# Fitting a minibinder to RuvC

RuvC is a bacterial endonuclease that cuts Holliday junctions, the four-way DNA crossovers formed during recombination. The version targeted here comes from the candidate phyla.

Target sequence: MKNNPIIIGIDPGYDRVGLAIGQKDGQNWQIMAHACIQTDKKAHLFARYAQIAEELEKLILKYKVTEAGIESLFWFKNKSTALDVSEARGIIIATLLRQGIKISEYTPLQIKQSLTGYGRADKKAVEKMVRMELTLEGKIIDDTIDALATMICHECSRKLKL

Starting minibinder, 86 residues: GLTIRFRQEDDNAIVARITDEDGRVYDLTFLRGPNTGEFEPVLLRIVRGGPPDDEDASNASPEEMRSHARLRRRLAEEAVRQYRQQ

Predicted starting complex, target first:
């Protein structure tokens, strides 16, 4: 309707990449997709990278995504999976850049404050606000809530730069 | 309206001190993004004015959370607008 961007929010993971695609129309959202790319843990590493890139590219082209929000890497530095997530994140970023998509990074603090107004919020509080903002009912795949939150955070933040 | 004064804390941080019509005071911290070099809003703190709970969300209703989130967005939007016009 308006010239608002179609935004993808990304919760990067190694085995599972959470994705949410939507566009805000006035005060309401149109959710075009929310899904999880799941790779075969027993596949060769490069095949898993290729799967992530191919599936992401297909979604970007299908929904004409122009902007992306992604969670900042620095929150993973003390976790056992930080290196694996870093590799998957690199592939995601490269795929987005090759498609000309504008990328913004957000810390967990930014995401929580954008959704709840509070710097300390548990997952249940964030989920509650995601459901309220998007007028969602019923079951949501648990692994897409963070992607949806990142998408909302990006919409709220995309023009707020000094 | 809002009265906003900007202060550069260091090379990587700008703080907008915002005073509203009711005399409430907020600090909105903008940090330089490591990849873009642009300052982005990261943290809103309530400095004065007896706000709603500014602790964590554990006791906040969904309506209180929405009100705070919308307030944060409005304050950030106005800070950006005034900074760009100054």
């Amino acid at each position: 309707m308006k010239n608002n961007p179609i935004i993808i929010g990304i919760d990067p993971g190694y085995d599972r990449v959470g994705l949410a695609i939507g566009q805000k129309d006035g005060q309401n959202w149109q959710i075009m997709a929310h899904a999880c790319i799941q790779t075969d843990k027993k596949a060769h590493l490069f095949a898993r990278y290729a799967q992530i890139a191919e599936e992401l590219e297909k979604l970007i082209l299908k929904y004409k995504v122009t902007e992306a929000g992604i969670e900042s890497l620095f929150w993973f530095k003390n976790k056992s999976t930080a290196l694996d997530v870093s590799e998957a994140r690199g592939i995601i970023i490269a795929t987005l850049l090759r498609q000309g998509i504008k990328i913004s990074e957000y810390t967990p603090l930014q995401i929580k404050q954008s959704l709840t107004g509070y710097g300390r919020a548990d997952k249940k509080a964030v989920e509650k606000m995601v459901r309220m903002e998007l007028t969602l009912e019923g079951k949501i795949i648990d692994d897409t809530i963070d992607a949806l939150a990142t998408m909302i955070c990006h919409e709220c933040s995309r023009k707020l730069k000094l | 309206g809002l009265t906003i004064r900007f202060r550069q804390e260091d090379d990587n941080a700008i703080v907008a001190r915002i005073t509203d019509e009711d005399g409430r005071v907020y600090d909105l911290t903008f940090l330089r993004g490591p990849n873009t070099g642009e300052f982005e809003p990261v943290l809103l703190r309530i400095v004065r004015g007896g706000p709603p709970d500014d602790e964590d969300a554990s006791n906040a209703s969904p309506e209180e959370m929405r009100s705070h989130a919308r307030l944060r967005r409005r304050l950030a939007e106005e800070a950006v607008r005034q900074y760009r016009q100054q």

The site ran from the target's helical L109–T116 stretch, through the G117–A121 loop, to a helix bearing A125, M129 and M132. It also took in the tail, K159–L162. The binder met it mainly with its fourth strand, a loop and a helix.

All structures and binding effects described here were computed, and none was measured in an experiment. Each mutant was built on, and compared with, the best design up to that point, called the parent.

## 1. F39V/V42Y

F39V/V42Y was predicted to boost binding. On the binder's fourth strand, V39 kept phenylalanine's backbone hydrogen bond and packing with target L162, while Y42 lay against target L109 and Q110, as valine had. Valine suits a strand and tyrosine offers more surface, but the largely unchanged contacts did not reveal which mattered. This mutant became the parent.

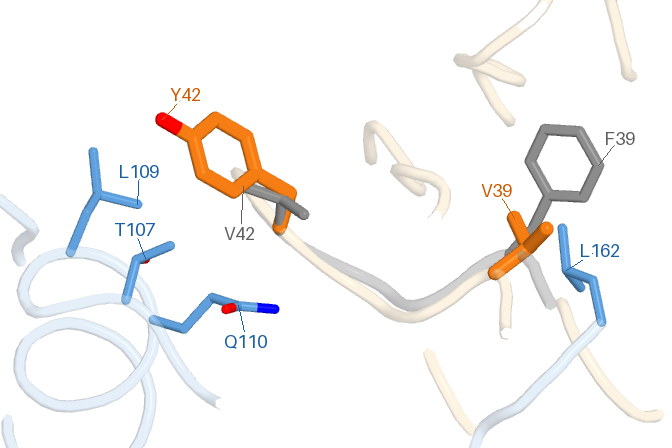
F39V and V42Y beside target L109, Q110 and L162, with old side chains gray, new ones orange and target residues blue. Throughout, dashed lines are the polar contacts of just the one model drawn; the text counts only contacts that most of the models share.

## 2. L44R/A76E

This pair was predicted to diminish binding. The backbone of binder strand residue L44 had hydrogen-bonded to target Q113, whereas arginine held no lasting contact. On the binder's helix, E76 reached target L160, which alanine had only grazed. The lost bond or the charge beside a leucine may have been costly. The parent stayed.

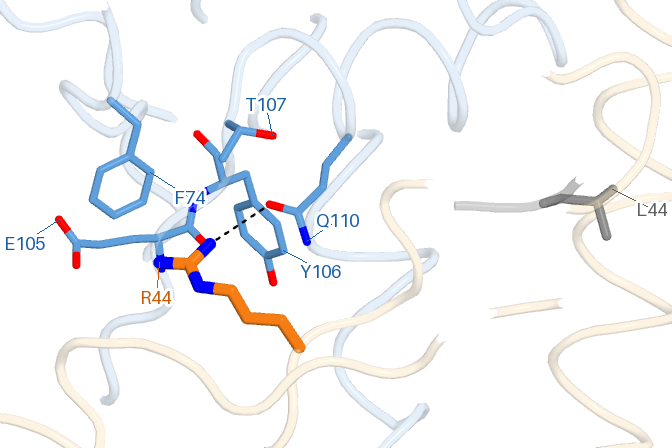
L44R with target F74, Y106 and Q110, the old binder overlaid on the new pose.

## 3. E40K/P41Y

Predicted binding hardly moved with E40K/P41Y. Binder E40 had only brushed the target, while K40 hydrogen-bonded to target S104 and rested against K161. Next along the strand, Y41 traded proline's backbone bond to target Q110 for bonds to Q113 and the L160 backbone. Binder Y42 lost target L109, so gains and losses may have cancelled. Neither change was kept.

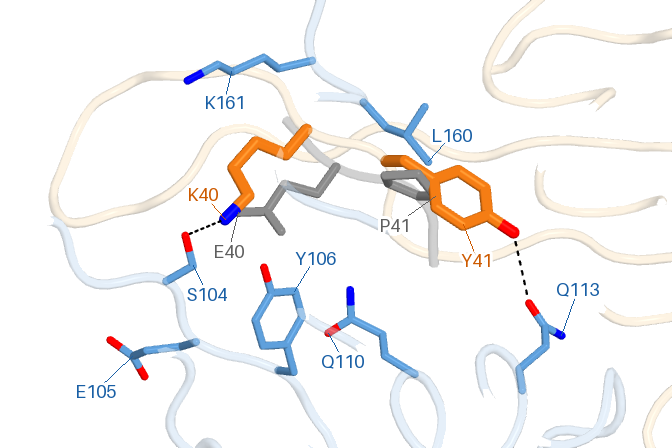
E40K and P41Y with target S104, Q110, Q113, L160 and K161.

## 4. F30L/E40S

F30L/E40S also left predicted binding about level. On the binder's third strand, the smaller L30 nearly lost the contact phenylalanine had made with target L162, and binder I14 lost it too. S40 added a hydrogen bond to target Q110 and packed against K161, perhaps compensating. The parent was retained.

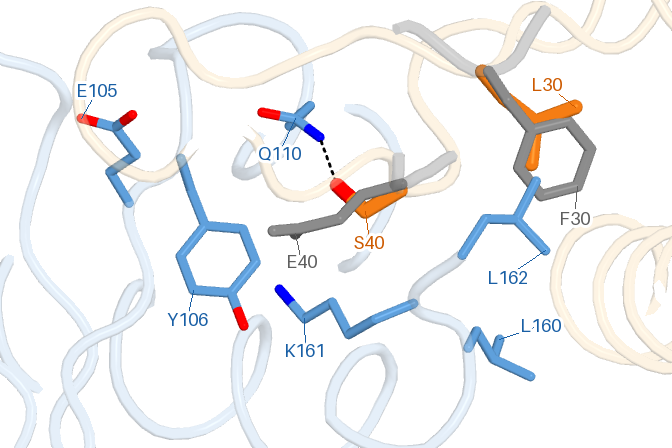
F30L and E40S near target Q110, K161 and L162.

## 5. E55D/H68R

Together, E55D and H68R were predicted to boost binding. In the binder's loop, E55 had merely skimmed target Y118. The shorter D55 packed against target Y118 and G119 and hydrogen-bonded to Q113 and the G119 and R120 backbones. Neighboring binder D56 gained a salt bridge with target R120.

On the helix, R68 swapped histidine's hydrogen bond to target Y118 for one to the G117 backbone. Glycine leaves the backbone accessible, which plausibly suited both new residues, though their contributions could not be separated. Both were carried into the new parent.

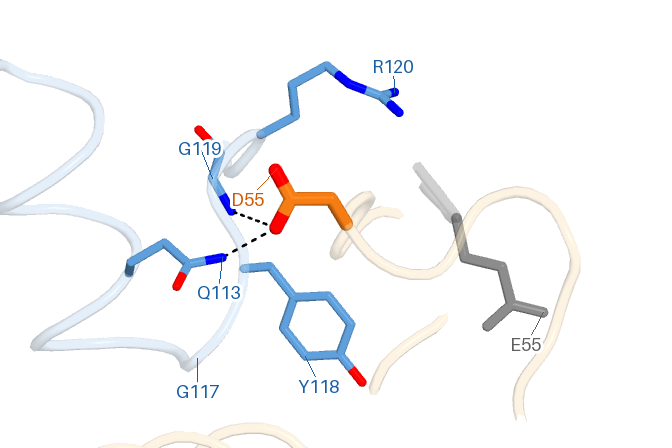
E55D with target Q113 and G117–R120, the old binder overlaid on the new pose.

## 6. A69F/V80E

A69F/V80E was predicted to diminish binding sharply. Binder A69 had sat against target T116, while phenylalanine reached S114, L115, E133, I152 and C156 instead. Farther along the helix, E80 kept valine's contact with target L160 but lost K161. The ring may have been too bulky despite its extra contacts, or the acid may have been poorly placed beside leucine. The mutant was dropped.

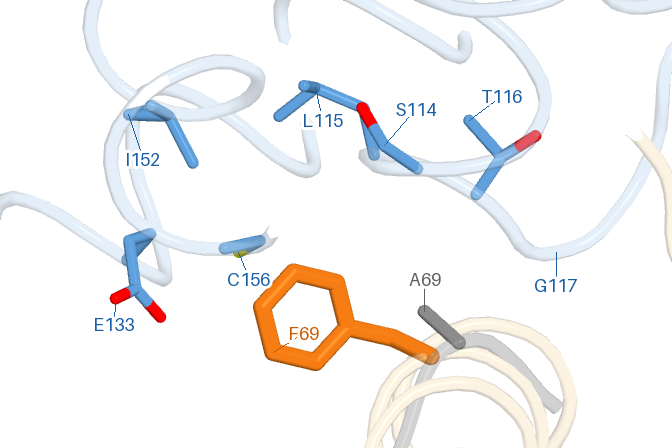
A69F among target S114, L115, T116, E133, I152 and C156.

## 7. D53Q/Y83L

These changes were predicted to diminish binding. In the binder's loop, neutral glutamine gave up the salt bridge from D53 to target R120 and found no steady partner. On the helix, L83 still touched target L162, as tyrosine had, but binder I14 no longer did. Either the lost charge pair or thinner packing around the tail could account for the result. The parent stood.

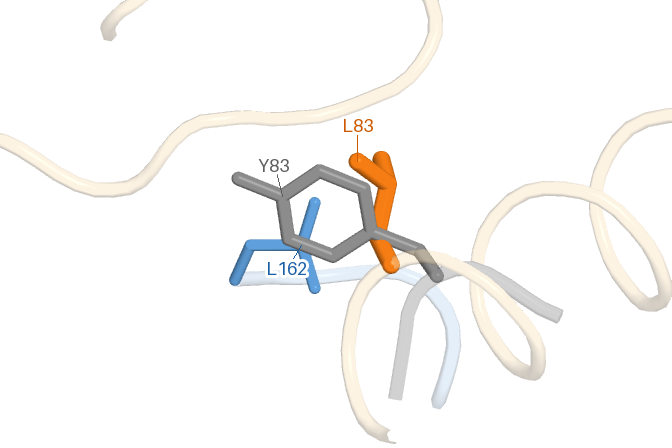
Y83L next to target L162.

## 8. L43I/R73Q

L43I/R73Q made little difference to predicted binding. Binder I43 preserved leucine's contacts with target L109 and Q113. On the helix, R73 had formed a salt bridge with target E155 but also lay near the positively charged K24. Glutamine shed both attraction and repulsion, stayed against target C156 and hydrogen-bonded to its backbone, apparently an even trade. The changes were not adopted.

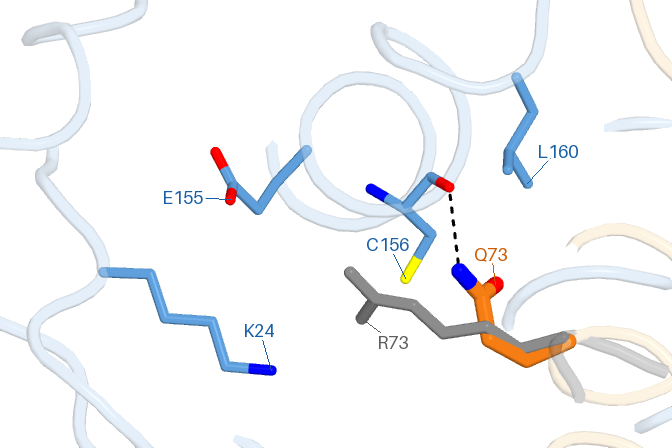
R73Q with target K24, E155 and C156.

## 9. Y42S/A57W

With Y42S/A57W, predicted binding stayed roughly the same. Binder S42 gave up most of tyrosine's packing against target L109 and Q110. In the loop, A57 had touched target Y118 and A121, and tryptophan extended that to R120, D122 and A125 while still bonding to the R120 backbone. Surface gained in one place may have offset surface lost in the other. The parent remained.

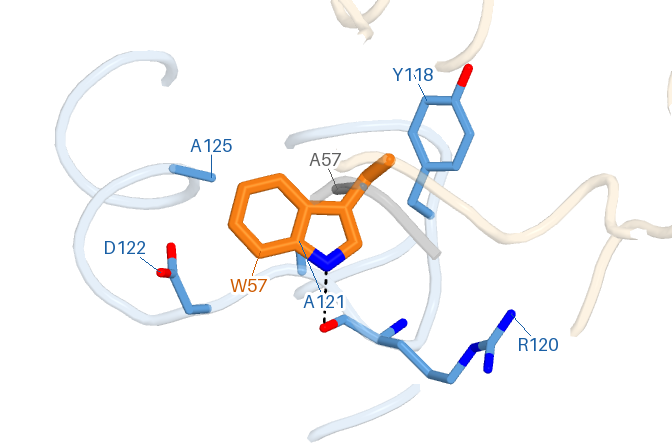
A57W against target Y118, R120, A121, D122 and A125.

## 10. A57F/M65L

A57F/M65L was predicted to diminish binding. Like tryptophan, binder F57 reached target D122 and A125, but it lacked a bond to the R120 backbone. On the helix, M65 had nestled among target T116, Y118, A125 and M129, and the shorter, branched leucine lost A125. Binder D53 and D55 also lost contacts, suggesting a less settled loop. Both changes were discarded.

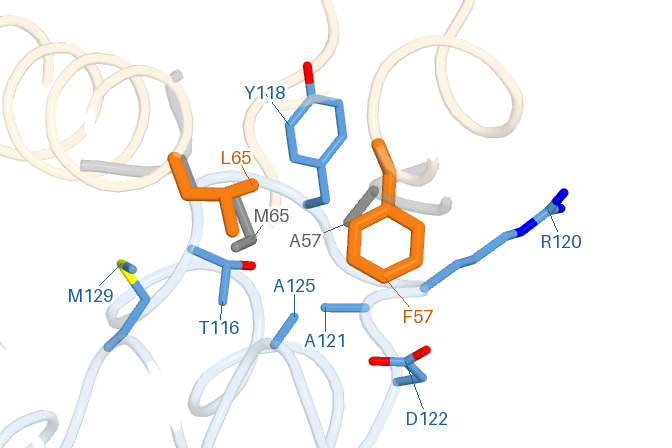
A57F and M65L with target T116, Y118, A121, D122, A125 and M129.

## 11. P62A/M65R

The models predicted that P62A/M65R would greatly diminish binding. On the binder's helix, A62 touched target K128 in place of proline's partner, M132. R65 kept methionine's neighbors but brought a charge into a largely nonpolar patch, a likely penalty. The pose also shifted, and the binder's loop lost contacts with target Y118, G119 and R120. The parent was kept.

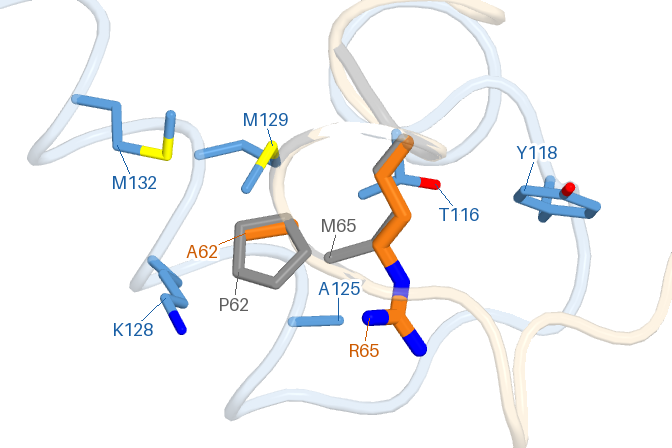
P62A and M65R with target Y118, A125, K128, M129 and M132.

## 12. R68Y/R73A

R68Y/R73A was expected to diminish binding substantially. Binder Y68 still lay against target G117 and Y118 but lacked arginine's hydrogen bond to the G117 backbone. A73 lost both the salt bridge to target E155 and the packing on C156. Since glutamine had been tolerated at 73, the missing charge alone seemed an unlikely explanation. This mutant was set aside.

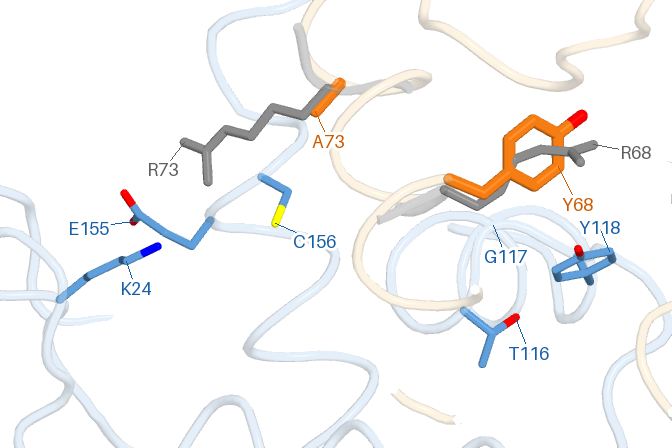
R68Y and R73A with target K24, G117, Y118, E155 and C156.

## 13. E40L/P62Y

No clear shift in predicted binding followed E40L/P62Y. Binder L40 packed against target Y106 and K161, which glutamate had scarcely reached. Y62 kept proline's contact with target M132 and added K128 and M129, although binder R66 lost M132. The added surface brought no evident benefit, and the parent carried on.

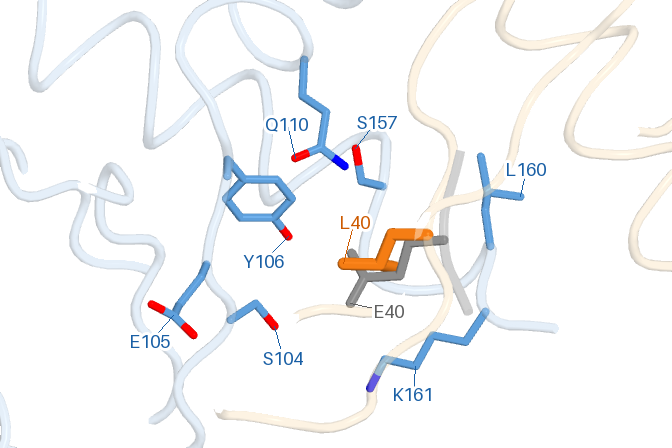
E40L near target Y106 and K161.

## 14. M65E/R73N

M65E/R73N was predicted to diminish binding steeply. Binder E65 retained methionine's neighbors, including target Y118 and M129, but probably paid for placing a charge there, as arginine may have. N73, shorter than the tolerated glutamine, lost the salt bridge to target E155 and only grazed C156. Either change could have contributed, and neither was kept.

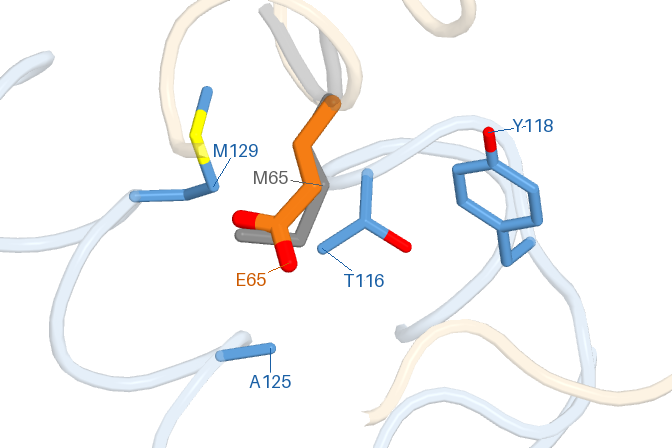
M65E among target T116, Y118, A125 and M129.

## 15. V39T/D56R

V39T/D56R was predicted to diminish binding. Binder T39 lost the backbone bond and packing with target L162 that both valine and phenylalanine had made. R56 replaced a salt bridge to target R120 with a like charge, and binder D53 and A57 lost their bonds to R120 as well. Repulsion and a released tail were both plausible causes. The parent was unchanged.

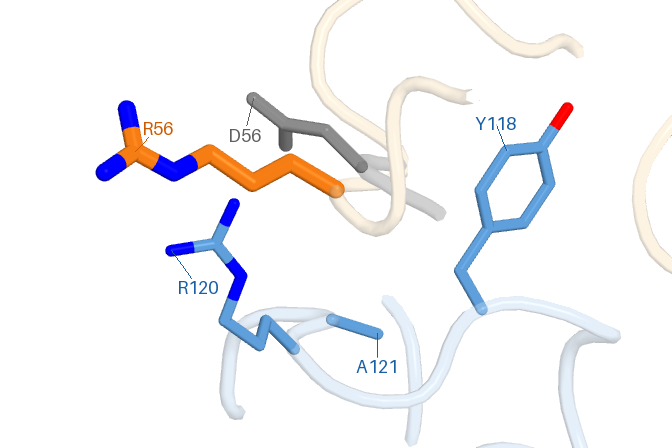
D56R beside target Y118, R120 and A121.

## The best design

Mutant 5 finished best, carrying F39V/V42Y/E55D/H68R. Its interface was modelled with confidence, and it was predicted to bind far better than the starting design.

Final sequence: GLTIRFRQEDDNAIVARITDEDGRVYDLTFLRGPNTGEVEPYLLRIVRGGPPDDDDASNASPEEMRSRARLRRRLAEEAVRQYRQQ

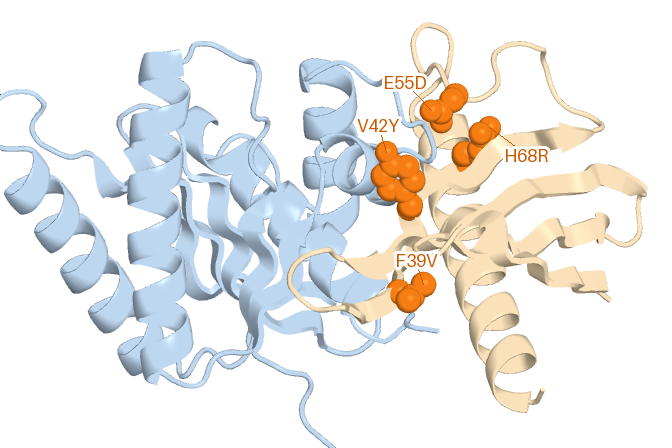
The final complex, with the target pale blue, the binder pale orange and side chains that differ from the start as orange spheres.

## What this target wants

Because changes came in pairs, these preferences are inferences. At the target's G117–R120 loop, the predictions favored aspartates at binder 53, 55 and 56 and arginine at 68, supplying salt bridges to target R120 and hydrogen bonds to the loop's backbone. Beside target Y118, A125 and M129, they favored flexible, nonpolar methionine at binder 65, with alanine nearby at 69.

Along the binder's strand, they favored a hydrophobic residue at 39 against target L162, tyrosine at 42 against L109 and Q110, and leucine at 44, whose backbone bonded to Q113. Binder 73 appeared to need a long polar side chain, arginine or glutamine, to reach target C156. Position 40 tolerated varied chemistry.

The predictions argued against mutants with a charge at binder 65, a large ring at 69, acids at 76 or 80 beside target L160, or a positive charge facing target R120. Extra contacts alone did not reliably improve predicted binding.